# Tuning a helical minibinder against a DUF3788 domain-containing protein

The target, a DUF3788 domain-containing protein: MSYERLLNKEQKPGEEQIVKTIGENAPLWLDMRTFIEAHYDFVPEVVFFTKKYGWTIRYRKSGKTLVYLFPEAGAFSILLVLGRKEAEKAEEIKSQLNSKVRSVFENTEQLHDGRWLWIRVLSKSDVESVKLLLQSKRKSIKV

The starting minibinder, 63 residues long: DEIDRLLNFMDKLLEKEDMDVDSLEKLLASASSSGSESSAEYARMLRILIAYFKQVDKNFEKQ

This is the structural model for those sequences.
């Protein structure tokens, strides 16, 4: 299992292709997308990121970006950028993160007022940990 | 917010160019030779992005 991303800039993926690419872990993808869209008013856009990372679903509103989601063969990854205050909030709840996500948070250096977290989601526990980090970055508009 | 400005800057670059660290470093070299104040701010943002992409690339290889 190589976790290959959708790297062809000439072939913008649709949701059906994304779900097929992720395969058995597609329920984790749908859980994440459903959570974001139920709790936030950011708009998803399918955009090409880089040749290395490929196509992403970016949640953005009025010049503010919540998160990037990267479909992969068998999984998906997220890029979550925490500013200093957002990282301080995440520090307060880091004991609730699973060991993998907590390790990524603790081992990612804060640079120029940003901490760029790259997390591959492979389990329901990963999804729940990312939900906590999202809430540290931006307060949910629904409880 | 500085992070939102940086991400918007990045997103505009990604629309125009295939981006990787090498492409960013070429843009930085060109901007640094200009000497204008607007080129200096552009170069500063490029240096920050280069640092982040190097960090993300390193962390990606660990997972």
């Amino acid at each position: 299992m190589s976790y290959e991303r959708l790297l062809n800039k000439e072939q913008k993926p649709g949701e059906e292709q994304i779900v097929k690419t992720i395969g058995e872990n597609a329920p984790l993808w749908l859980d994440m997308r459903t959570f974001i869209e139920a709790h936030y008013d950011f708009v998803p856009e399918v955009v090409f990121f880089t040749k290395k990372y490929g196509w992403t679903i970016r949640y953005r509103k009025s010049g503010k970006t919540l998160v990037y989601l990267f479909p992969e063969a068998g999984a998906f990854s997220i890029l979550l950028v925490l500013g200093r205050k957002e990282a301080e909030k995440a520090e307060e709840i880091k004991s609730q993160l699973n060991s993998k996500v907590r390790s990524v948070f603790e081992n990612t250096e804060q640079l120029h007022d940003g901490r760029w977290l790259w997390i591959r989601v492979l389990s329901k526990s990963d999804v729940e940990s990312v939900k906590l980090l999202l809430q540290s970055k931006r307060k949910s508009i629904k409880v | 917010d500085e992070i939102d400005r940086l991400l918007n800057f990045m997103d505009k670059l990604l629309e125009k160019e295939d981006m990787d660290v090498d492409s960013l470093e070429k843009l930085l070299a060109s901007a640094s030779s200009s000497g204008s104040e607007s080129s200096a701010e552009y170069a500063r943002m490029l240096r920050i992005l280069i640092a982040y992409f190097k960090q993300v690339d390193k962390n990606f290889e660990k997972q």

The site lies mostly on the target's strands and neighbouring loops. Target Phe49, Tyr53, Val81, Trp116 and Trp118 offer nonpolar surface, while Lys52, Arg58, Arg60 and Lys64 supply positive charge. The binder meets them mainly through helices 1 and 3.

Binding has not been measured; all structures and outcomes here are computed predictions. Each design adds mutations to the best binder so far, called the template, and is compared with it.

## 1. L7K/L14A

If the binder takes on L7K/L14A, its engagement with the target will likely be severely impaired. In the template's helix 1, Leu7 rests against target Val81 and Trp116, and binder Leu14 against target Phe49. The mutant cannot be placed reliably, so its contacts are unknown. Putting a charge on nonpolar surface while trimming another leucine plausibly undermines the helix's fit. The starting binder remains the template.

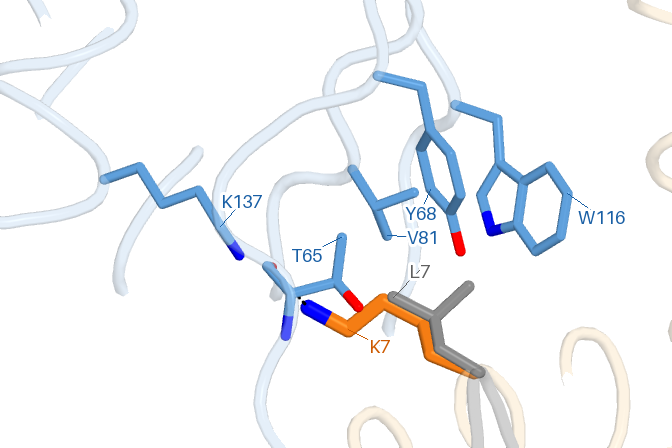
L7K is shown with the old side chain in gray, the new one in orange, and target residues including Val81 and Trp116 in blue. In every panel, a dashed line is a polar contact in that particular model; a bond that most other predictions lack is treated as absent in the text.

## 2. D11E/V56I

With D11E/V56I applied, binding is predicted to be enhanced. Binder Glu11 keeps the aspartate's salt bridge to target Arg58 and hydrogen bond to Tyr68, giving up Arg60 but adding packing against Tyr68. In helix 3, Ile56 retains valine's contacts with target Tyr53, Trp116 and Trp118 and also reaches Leu79. Each side chain grows by one carbon, and either may improve the fit. Both mutations enter the template.

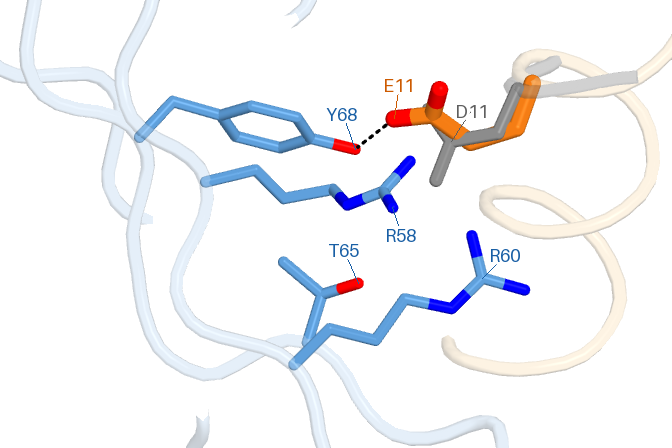
D11E is shown beside target Arg58, Arg60 and Tyr68.

## 3. M10L/Q55N

M10L/Q55N seems to hurt predicted binding. Binder Met10 spans target Phe49, Tyr68 and Trp116, whereas leucine reaches only Phe49. Binder Gln55 hydrogen-bonds to the backbone of target Glu109 and Trp116; asparagine loses those bonds and the packing against Thr108, keeping Leu111. Both replacements may simply be too short, and neither is kept.

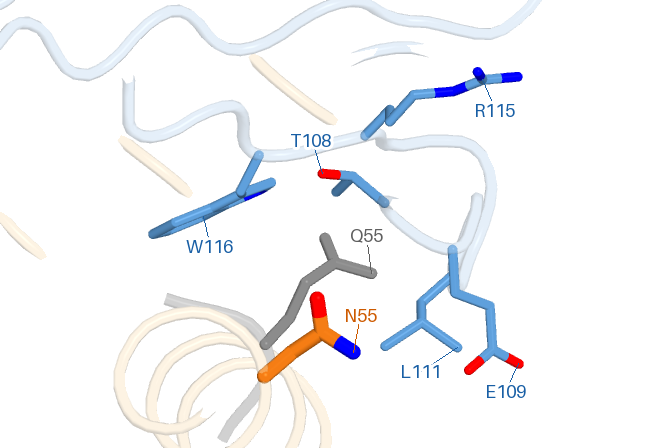
Q55N is shown with target Thr108, Glu109, Leu111 and Trp116.

## 4. E11P/I56A

E11P/I56A is expected to yield a much looser binder. Proline at binder position 11 loses the salt bridge to target Arg58 and the hydrogen bond to Tyr68. Lacking an amide hydrogen, it may also distort helix 1. Binder Ala56 touches only target Trp118, presumably leaving a gap where isoleucine sat. The template is unchanged.

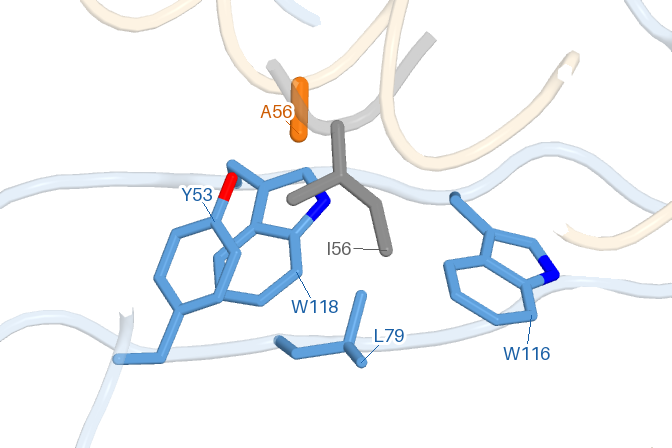
I56A is shown among target Tyr53, Leu79, Trp116 and Trp118.

## 5. D4T/Y52I

Modelled affinity after D4T/Y52I stands far below that of the template. Binder Asp4 pairs with target Lys64 and Arg138, salt bridges that neutral threonine cannot make. Binder Ile52 still contacts target Leu111 and Trp116, but loses tyrosine's hydrogen bonds to the backbone of Leu111 and Gly114. Polar anchors thus disappear from both helices, which probably explains the drop. The pair is discarded.

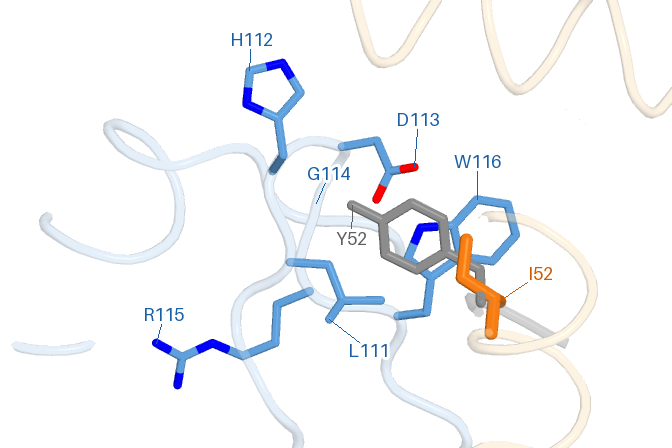
Y52I is shown against target Leu111, Gly114 and Trp116.

## 6. E11D/L14A

The prediction for E11D/L14A is a probable impairment. Binder Asp11 recovers the salt bridge to target Arg60 but no longer packs against Tyr68, and binder Ala14 only grazes target Phe49. Binder Ile56 also loses target Leu79. The extra charge pair apparently fails to make up for reduced packing, so the template keeps Glu11 and Leu14.

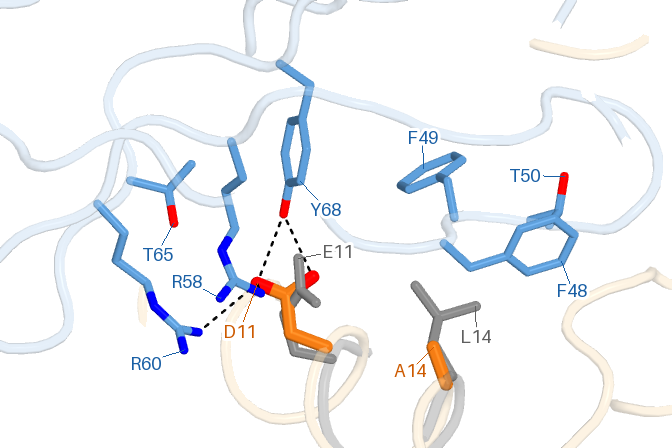
E11D/L14A is shown with target Phe49, Arg58, Arg60 and Tyr68.

## 7. I3M/N59Q

If the binder takes on I3M/N59Q, its engagement is expected to be enhanced. Binder Met3 keeps target Val81 and exchanges Asp113 for Trp116, a natural partner for a flexible nonpolar chain. Binder Asn59 hydrogen-bonds only to target Thr108; glutamine also bonds to the backbone of Trp116 and Trp118 and lies against Leu117 and Trp118. The longer amide seems well matched to this strand, although either mutation could supply the gain. Both are carried forward.

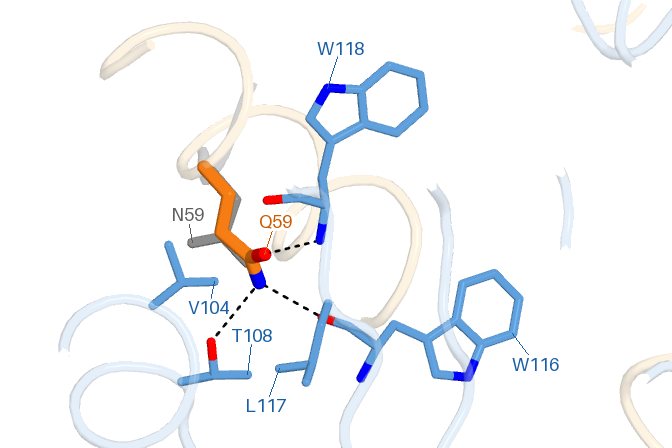
N59Q is shown with target Thr108, Trp116, Leu117 and Trp118.

## 8. E11D/F53K

With E11D/F53K applied, computed binding is greatly reduced. Binder Asp11 remains well connected, pairing with target Arg58 and Arg60 and hydrogen-bonding to Thr65 and Tyr68. Binder Lys53, however, loses phenylalanine's packing against target Phe49 and Thr50. Replacing that ring with a charge looks the larger cost, though Asp11 also appears in the weaker design 6. Neither mutation is adopted.

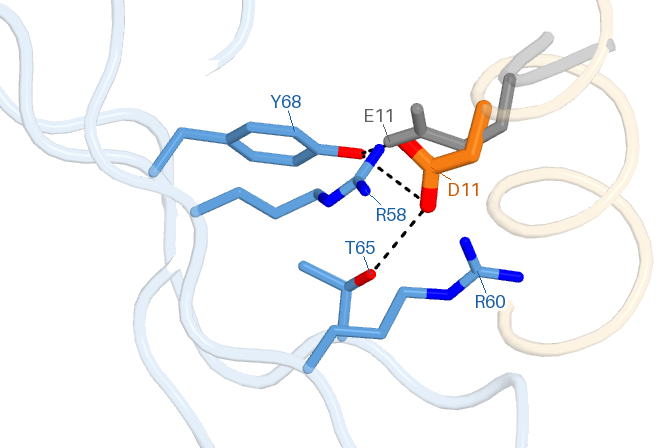
E11D is shown near target Arg58, Arg60, Thr65 and Tyr68.

## 9. M19E/Q63L

M19E/Q63L seems to hurt predicted binding badly. In a binder loop, Met19 leans on target Thr50 and shares a main-chain hydrogen bond with Lys51; glutamate keeps only a faint contact with Thr50. At the binder's C terminus, Gln63 hydrogen-bonds to the backbone of target Trp118 and Arg120, whereas leucine merely rests against Arg120. Either loss could matter, and the template stands.

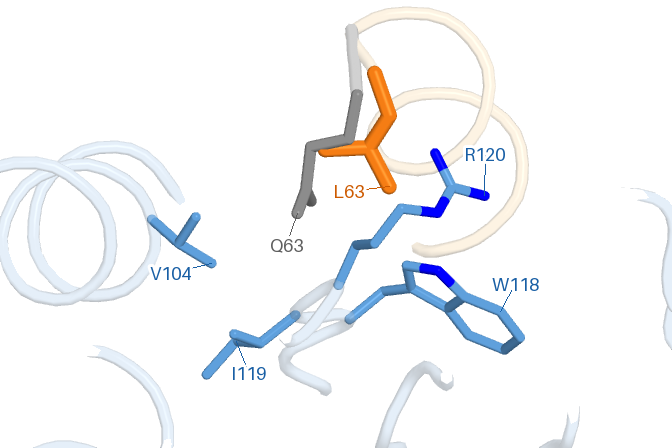
Q63L is shown beside target Trp118, Ile119 and Arg120.

## 10. Q55I/Q63H

Q55I/Q63H is predicted to yield a looser binder. Binder Ile55 has no amide to bond with the backbone of target Glu109 and Trp116, and hardly meets the surface. Binder His63 keeps a hydrogen bond from its own main chain to target Arg120 but loses glutamine's side-chain bonds. This suggests that the exposed target backbone prefers long polar partners. Both glutamines stay.

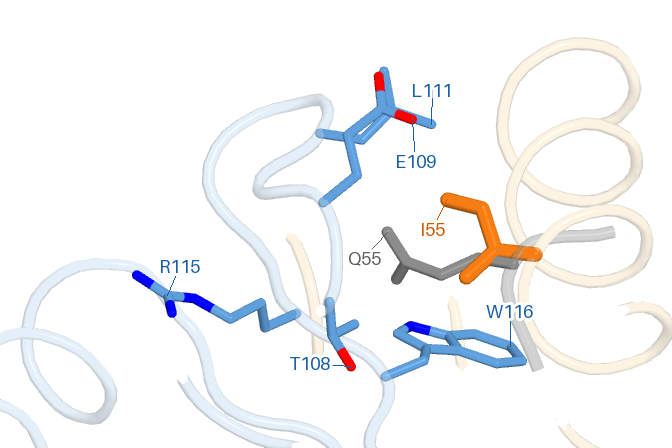
Q55I is shown with target Thr108, Glu109, Leu111 and Trp116.

## 11. L14A/A51D

Predicted affinity after L14A/A51D stands about level with that of the template. Binder Ala14 again largely loses target Phe49. In helix 3, Asp51 packs against and hydrogen-bonds to target His112, where alanine only brushed Leu111. A gain may offset a loss, or both may be minor. Either way, L14A can be tolerated, which points toward L7K as the main problem in design 1. The template is retained.

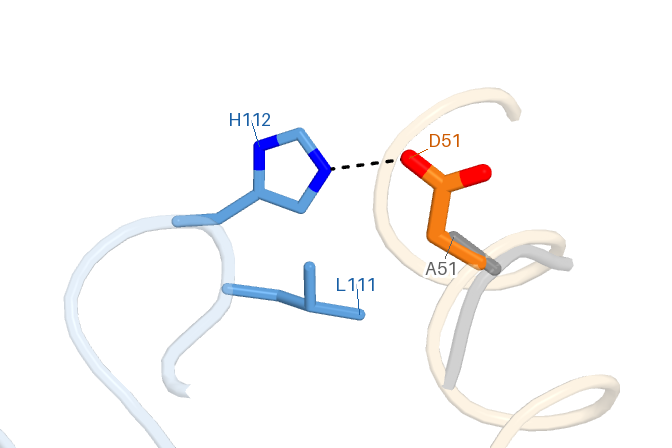
A51D is shown next to target Leu111 and His112.

## 12. L7Y/E61Q

The prediction for L7Y/E61Q is a probable impairment, and a large one. Binder Tyr7 keeps target Val81 but contacts Thr65 instead of Trp116, perhaps because the ring is too bulky for leucine's place. Late in helix 3, neutral Gln61 loses glutamate's salt bridge to target Lys52 and finds no lasting partner. The two costs cannot be separated, and both mutations are dropped.

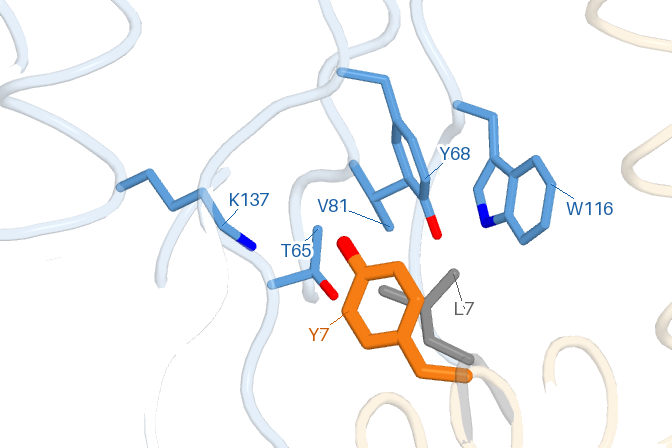
L7Y is shown among target Thr65, Val81 and Trp116.

## 13. N8D/I56L

If the binder takes on N8D/I56L, its engagement is expected to be impaired. Binder Asp8 forms a salt bridge with target Arg60 but cannot donate asparagine's hydrogen bond to the Gly63 backbone. Binder Leu56 keeps target Tyr53 and Trp118 while losing Leu79 and Trp116. Because leucine and isoleucine are isomers, the lost packing suggests that branching matters as well as size. The template does not change.

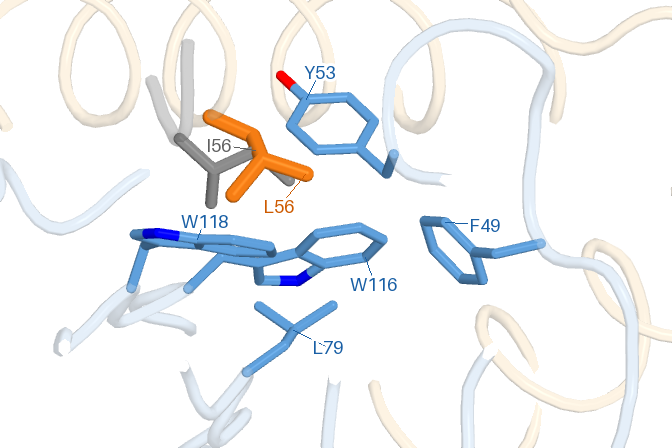
I56L is shown with target Tyr53, Leu79, Trp116 and Trp118.

## 14. L14F/Q55E

With L14F/Q55E applied, modelled binding is roughly maintained. Binder Phe14 covers target Thr50 as well as Phe49. Binder Glu55 keeps target Thr108 and the bond to the Glu109 backbone, but loses Leu111 and the Trp116 bond and sits near Glu109's like charge. Broader packing may balance those costs. With no clear gain, the template stays.

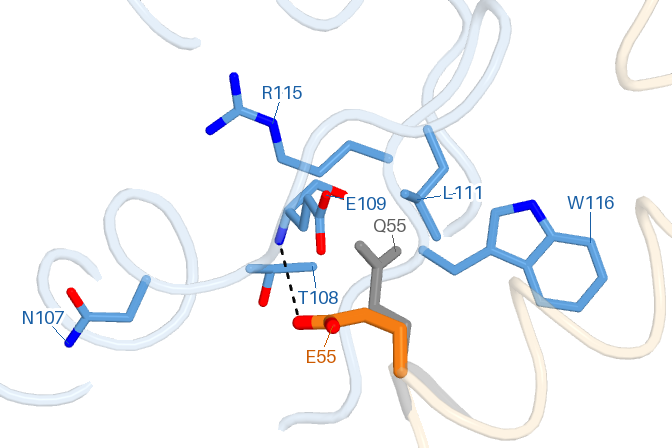
Q55E is shown near target Thr108, Glu109 and Trp116.

## 15. D18E/Q63Y

D18E/Q63Y seems to hurt predicted binding severely. In the binder loop, Glu18 forms its salt bridge with target Lys51 rather than Lys9. Binder Tyr63 reaches target Val104 but forfeits glutamine's bonds to the Trp118 and Arg120 backbone. Nearby, binder Ile56 loses target Trp118 and binder Glu61 loses target Lys52, suggesting that the end of helix 3 sits less well. Neither mutation is kept.

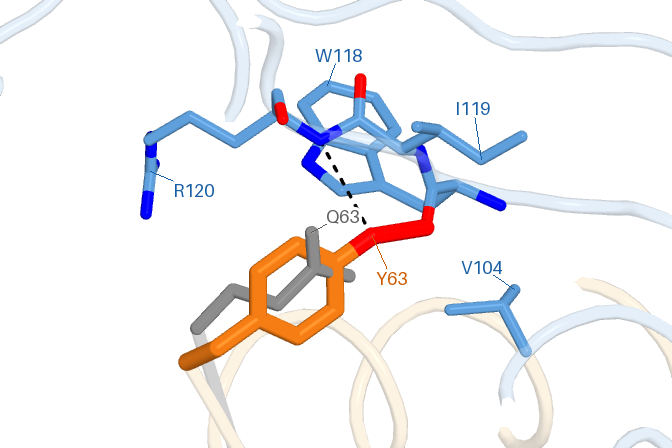
Q63Y is shown with target Val104, Trp118 and Arg120.

## 16. M19V/I48M

M19V/I48M is predicted to yield a tighter binder. Binder Val19 scarcely reaches target Thr50 and loses the main-chain bond to Lys51, although binder Asp18 now bonds to that lysine's backbone. In helix 3, Met48 lies against target Asp113, where isoleucine met His112. These exchanges do not clearly explain the gain. Both mutations are kept.

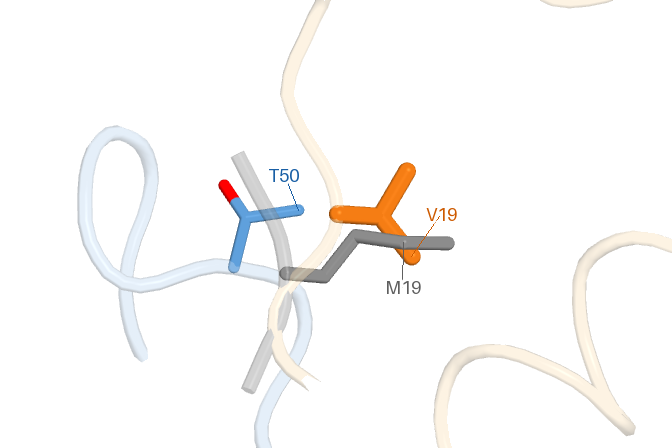
M19V is shown beside target Thr50.

## The resulting binder

The best design overall carries I3M/D11E/M19V/I48M/V56I/N59Q. It is predicted to be far better than the starting binder, and its interface is modelled with confidence.

Its sequence: DEMDRLLNFMEKLLEKEDVDVDSLEKLLASASSSGSESSAEYARMLRMLIAYFKQIDKQFEKQ

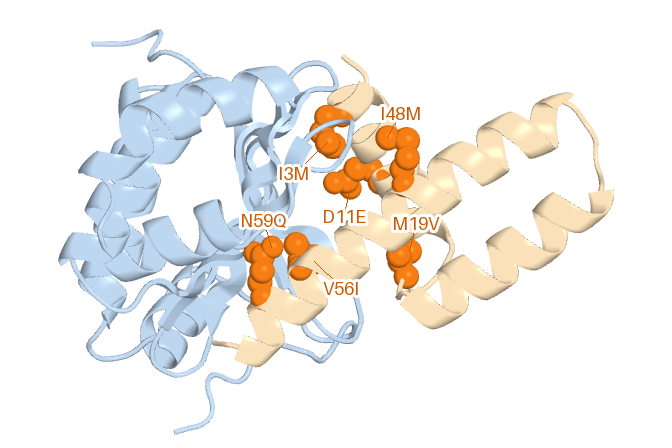
The whole complex is shown with the target in pale blue, the binder in pale orange, and side chains that differ from the start as orange spheres.

## What the target wants

Because the mutations come in pairs, preferences at single positions are inferences. The predictions favor a nonpolar centre, with binder Met3 and Leu7 over target Val81 and Trp116, binder Met10 and Phe53 against target Phe49, and binder Ile56 among target Tyr53, Trp116 and Trp118.

Around that centre, they favor side chains that hydrogen-bond to the target's backbone: binder Asn8, Tyr52, Gln55, Gln59 and Gln63. Acidic binder residues Asp4, Glu11, Asp57 and Glu61 complement target Lys64, Arg58 and Lys52. Binder position 14 appears more permissive, and glutamate at 55 is tolerated alongside Phe14.

The predictions argue against lysine at binder position 7 or 53, tyrosine at 7, proline at 11, and alanine or leucine at 56. They also disfavor designs that neutralize Asp4 or Glu61, or that give up the backbone-directed hydrogen bonds of Tyr52 or Gln63 for packing alone.